# Mutating a minibinder against a bacterial DUF2750 protein

The target is a bacterial protein containing a DUF2750 domain.

Target sequence: MSVSAAHATVFYEEILKNGEVWAIRDAGGLPAPLNGDGDRSMPFWSLRSRAERVIANVPDYRDFEPMAIRLDAWRTRWIDGLEGDGILVGLNWTGARATGYDFRPAEVRTRLGAIENKE

Starting minibinder, 71 residues: MEEPFLLAGVSAENGSVLARSGDVILVERENAESLPEDAEVYIYDRRRGRFRRFRVLRAEGKKALLREIEQ

The site on the target includes helical residues (R77, W78, G81, L82, G84, D85), strand residues (R25, M42, M67, R70), the loop from D26 to P33, and the loop residues R40, F64 and I87.

All structures and outcomes here are computed from models of the interface, not measured. Each variant is made from and compared with the parent sequence, the best design up to that point. Mutations always refer to the binder.

## 1. E3F and Y42W

Binder loop residue E3 lies against target I69 and R70, hydrogen-bonding to the latter's backbone. Y42, on binder strand 3, hydrogen-bonds to target R25 and touches L30 and M67. Is E3F with Y42W an upgrade?

No, it is a predicted downgrade. The variant cannot be placed reliably on the target. Lost hydrogen bonds or added bulk could be responsible, and neither mutation can be blamed alone.

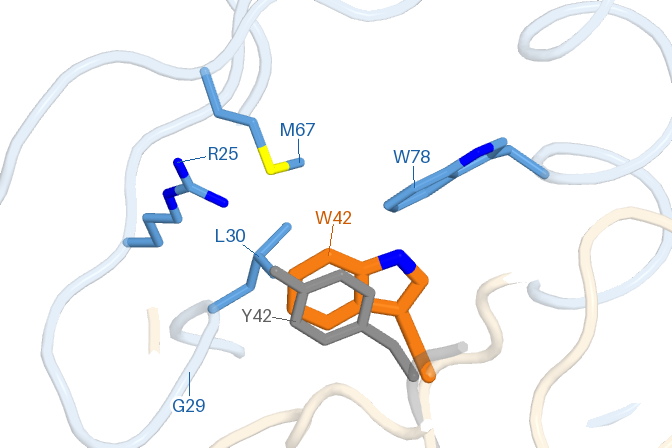
Y42W near target R25, L30, M67 and W78, with the old side chain gray, the new one orange and target residues blue. Only one of the repeated predictions is pictured each time, with dashes for its possible hydrogen bonds; the text goes by what most predictions agree on, which may be fewer bonds.

## 2. P4W

The backbone of binder loop residue P4 hydrogen-bonds to target W78. Would P4W bind better or worse than the parent sequence?

Worse; predicted binding drops, and the binder's position is uncertain. Proline's rigidity may help hold the loop in shape for that bond.

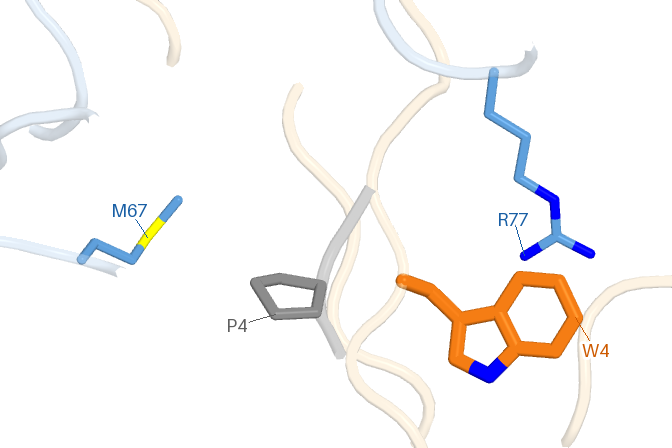
P4W laid onto the parent's pose, near target M67 and R77.

## 3. G49A and R50V

On binder strand 4, G49 shares a backbone hydrogen bond with target A32. Its neighbour R50 forms a salt bridge with target D26, bonds to the G29 backbone and touches P31 and F64. What should be expected of G49A with R50V?

Binding is predicted to be impaired, and no dependable arrangement emerges. Valine cannot supply arginine's charge or reach, a plausible cause, although the alanine may also contribute.

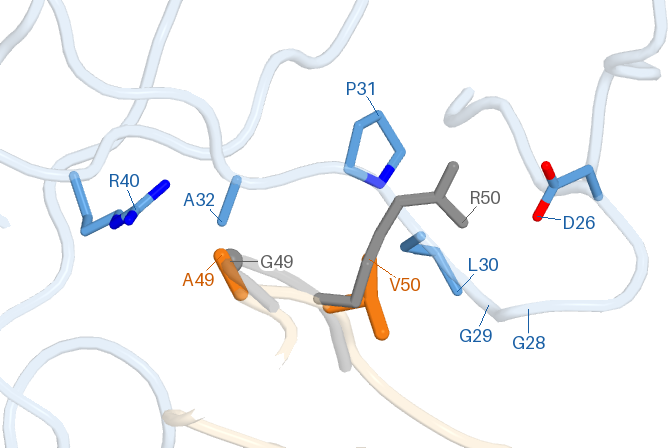
G49A and R50V beside target D26, G29, P31, A32 and R40.

## 4. Y42E

Binder Y42 engages both the charged target R25 and the nonpolar L30 and M67. Does Y42E weaken or strengthen binding?

It weakens modelled binding, leaving the new contacts unresolved. Glutamate could in principle pair with R25, but that apparently cannot make up for losing the aromatic ring.

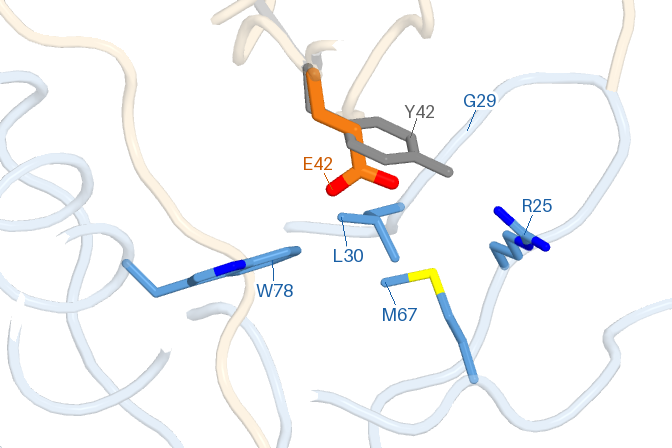
Y42E laid onto the parent's pose, near target R25, L30 and M67.

## 5. F51R

F51, on binder strand 4, pairs its backbone with target L30 and rests its ring among L30, A32, M42, L82 and I87. Does F51R favour binding or disfavour it?

It disfavours binding in the prediction, which gives no trustworthy placement. A charged side chain is probably costly to bury in so hydrophobic a pocket.

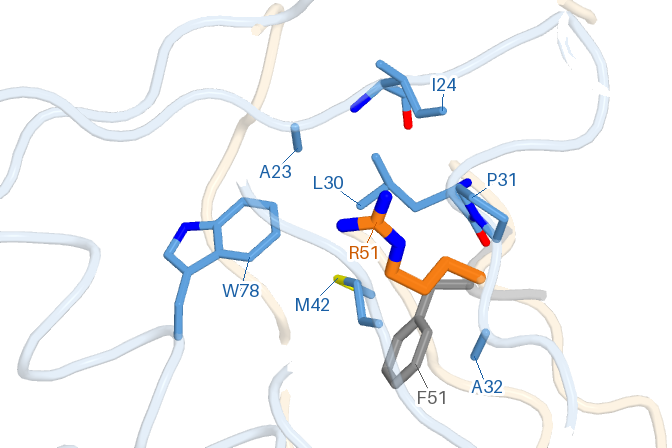
F51R laid onto the parent's pose, near target L30, A32, M42 and W78.

## 6. Y42D

Binder Y42 spans target L30 and M67 and reaches R25. Is Y42D an upgrade?

No, it is a computed downgrade, with no settled binding geometry. Both acidic replacements fare worse, suggesting that tyrosine's shape and packing matter more than a charge opposite R25.

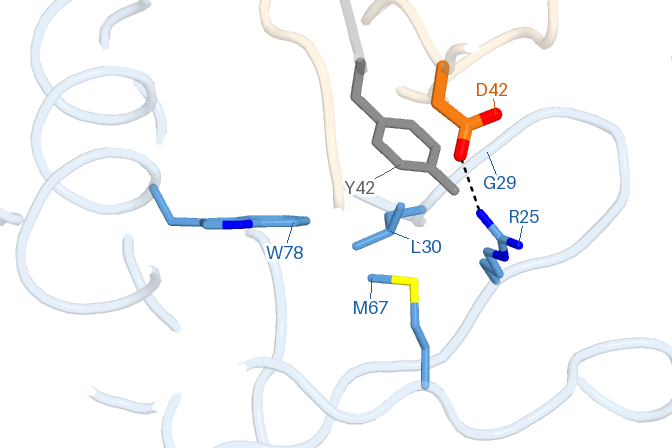
Y42D with target R25, L30, M67 and W78.

## 7. R53K

R53, on binder strand 4, sits near another positive charge, target R25. Would R53K bind better or worse?

Neither; predicted binding is about the same, and the parent sequence stays. Lysine preserves the like-charge pairing, which may be why little changes. Elsewhere, binder Y44 gains contact with target R40, while binder Y42 loses its hydrogen bond to R25.

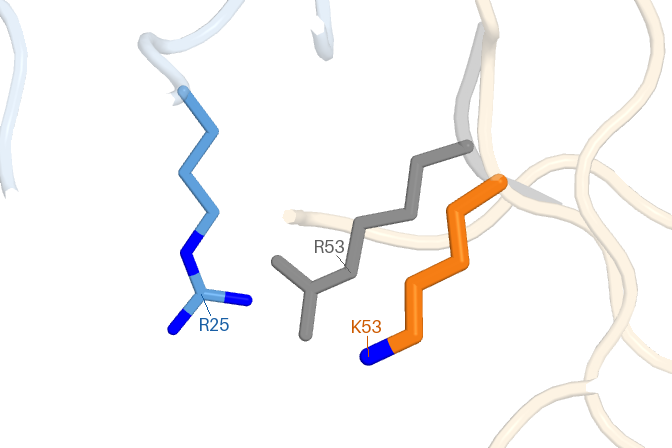
R53K beside target R25.

## 8. P4F and R50L

Binder P4 bonds through its backbone to target W78, and binder R50 engages target D26, G29, P31 and F64. What is the expected outcome of P4F with R50L?

Binding is likely impaired, according to a model too uncertain to show contacts. Leucine cannot form the salt bridge and phenylalanine may loosen the loop, but their effects cannot be separated.

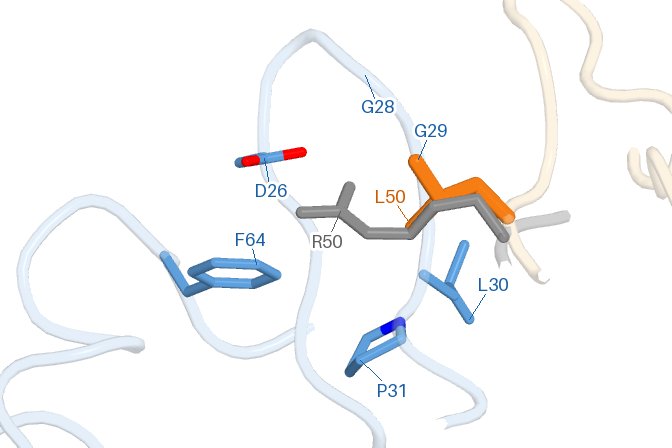
R50L with target D26, G29, P31 and F64.

## 9. F51S

The ring of binder F51 occupies the pocket lined by target L30, A32, M42, L82 and I87. Does F51S weaken or strengthen binding?

It is predicted to weaken it, and the binder finds no clear position. Serine probably leaves the pocket largely empty. Together with F51R, this points to a need for a large, mostly nonpolar side chain.

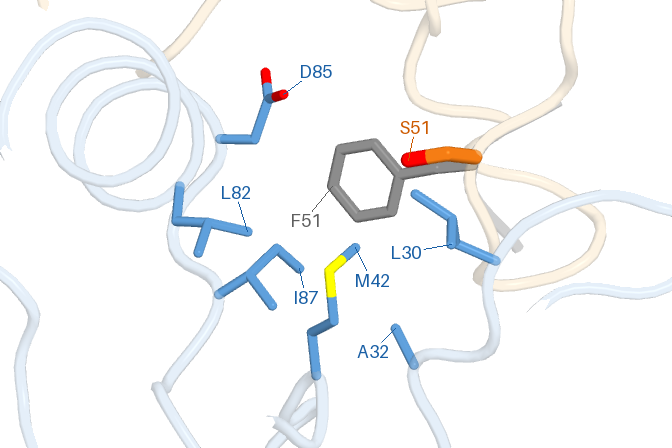
F51S laid onto the parent's pose, among target L30, M42, L82 and I87.

## 10. F51Y

Binder F51 combines that hydrophobic packing with a backbone bond to target L30. Does F51Y favour binding or disfavour it?

It favours predicted binding by a wide margin and joins the parent sequence. Y51 keeps the backbone bond and the contacts with target L30, M42, L82 and I87, and adds a hydrogen bond to D85. Contacts with target A32 fall away, as does binder R50's packing against P31 and F64. The likely advantage is that tyrosine fills the pocket while offering a hydroxyl to the acid at its edge.

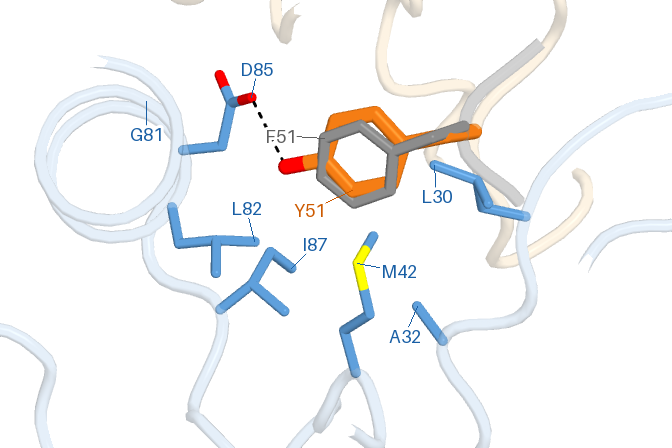
F51Y among target L30, M42, L82, D85 and I87.

## 11. N31D and Y44F

Binder loop residue N31 has no consistent target contact, while Y44, on strand 3, lies against target D85 and I87. Is N31D with Y44F an upgrade?

Yes, it is a predicted upgrade, and both mutations are carried forward. F44 touches target A32, R40 and I87. Binder A8 gains contact with target G84 and binder Y42 with W78, although the salt bridge from binder E40 to target R25 is lost. Removing the hydroxyl may let the ring settle better, but a contribution from N31D cannot be excluded.

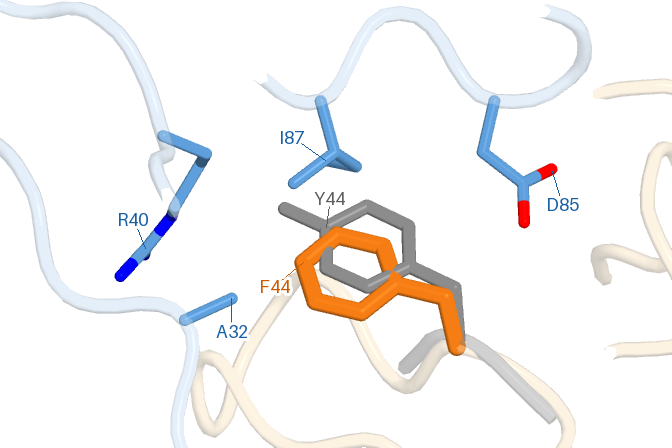
Y44F with target A32, R40, D85 and I87.

## 12. L6R

Binder loop residue L6 nestles against the target helix at W78, G81 and L82. Would L6R bind better or worse?

Far worse; computed binding drops sharply. R6 makes no lasting contact, binder P4 loses its bond to target W78, and binder A8 leaves G81 and G84. This nonpolar surface seems unable to accommodate arginine, and the surrounding loop suffers with it.

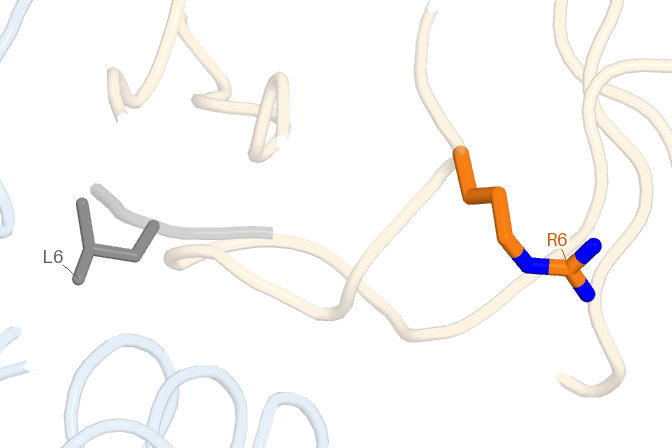
L6R with the parent laid onto the variant's pose and no target residue near enough to draw.

## 13. F5I

Binder loop residue F5 leans on target R77. What should be expected of F5I?

Predicted binding is comparable, so F5 stays. I5 still touches R77, suggesting that this contact does not require an aromatic ring. Changes elsewhere may offset one another: target W78, for example, gains packing from binder P4 and loses it from Y42.

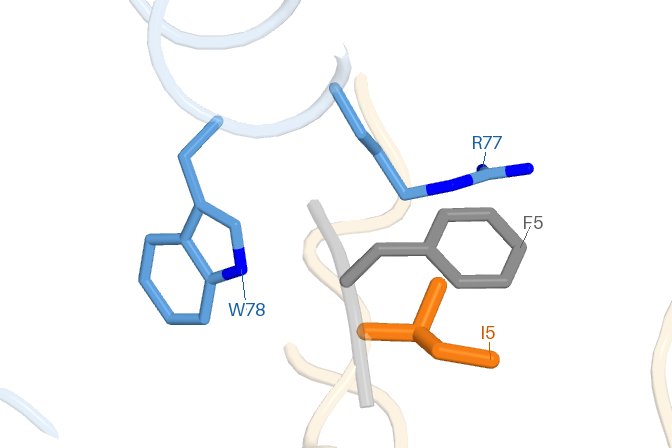
F5I beside target R77 and W78.

## 14. E70R

E70, in a loop at the binder's C-terminal end, has no stable partner on the target. Does E70R weaken or strengthen binding?

It strengthens modelled binding and enters the parent sequence. The arginine only grazes target A27, too little to explain the gain. Elsewhere, binder E40 regains its salt bridge with target R25, and binder R50 adds contact with target G28 and a bond to the L30 backbone. The benefit may be indirect, perhaps through a more suitable charge near the target loop carrying D26.

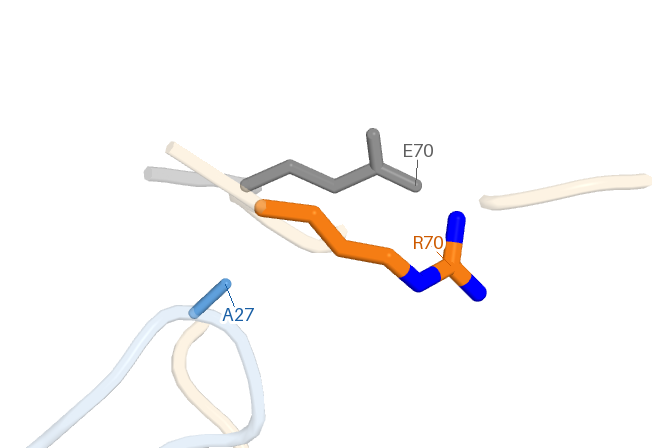
E70R near target A27.

## 15. G49V

Binder G49 pairs backbone to backbone with target A32. Does G49V favour binding or disfavour it?

It strongly disfavours predicted binding. V49 touches target R40 but loses the A32 bond, and binder R50 loses its bonds to the G29 and L30 backbones and its contact with P31. A side chain here probably obstructs the close approach of the two chains, which would also fit the earlier variant containing G49A.

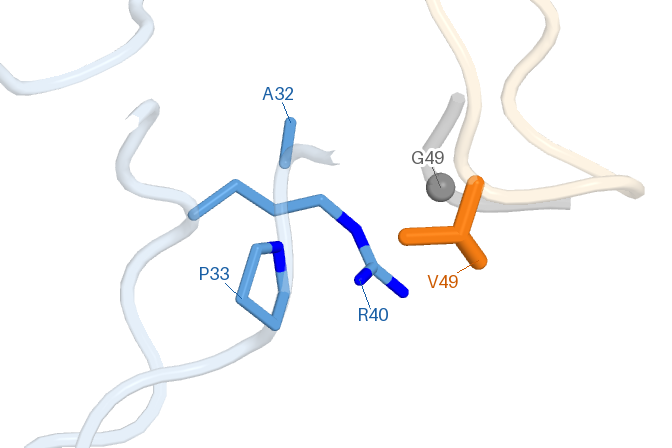
G49V with target A32, P33 and R40.

## 16. E40L and R70K

E40, on binder strand 3, forms a salt bridge with target R25, while binder R70 brushes target A27. Is E40L with R70K an upgrade?

No, it is a predicted downgrade. L40 has no regular target contact, K70 still just reaches A27, and binder R50 loses its bond to target L30. The missing salt bridge is a reasonable explanation, though neither mutation is tested alone.

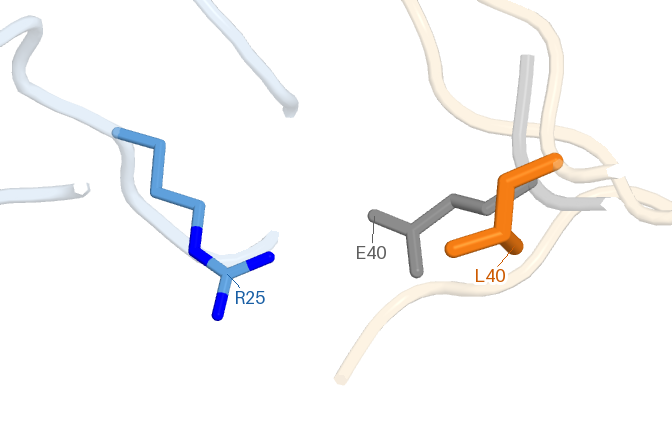
E40L beside target R25.

## What the target wants from a binder

The best design carries N31D, Y44F, F51Y and E70R. It is predicted to bind far better than the start, with a confidently modelled interface.

Final sequence: MEEPFLLAGVSAENGSVLARSGDVILVEREDAESLPEDAEVYIFDRRRGRYRRFRVLRAEGKKALLREIRQ

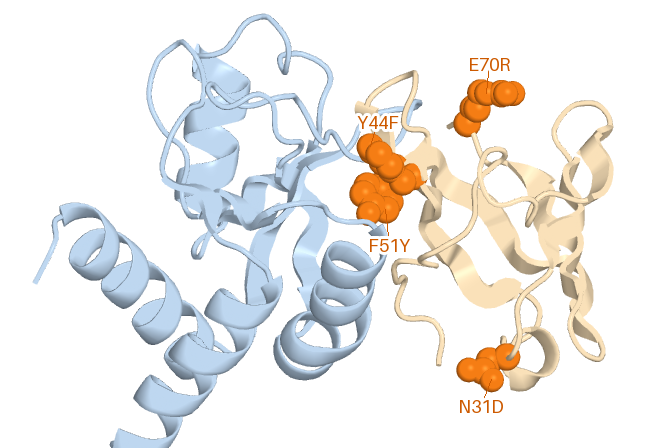
The final complex, with the target pale blue, the binder pale orange and side chains that differ from the start as orange spheres.

The predictions favour an aromatic centre on the binder. Position 51 does best as tyrosine, which fills the pocket of target L30, M42, L82 and I87 and bonds to D85. Binder Y42 covers target L30, M67 and W78 while bonding to R25. Binder F44 lies against target R40 and I87, although its benefit is seen only together with N31D.

Around that centre, they favour leucine at binder position 6 against the target helix, proline at 4, and glycine at 49 for backbone pairing with target A32. Binder R50 and E40 complement target D26 and R25, though the evidence for keeping them comes from paired mutations. Arginine is preferred to glutamate at binder position 70, while F5I and R53K make little difference.

The predictions argue against acids at binder position 42, arginine or serine at 51 and tryptophan at 4, and most strongly against arginine at 6 and valine at 49.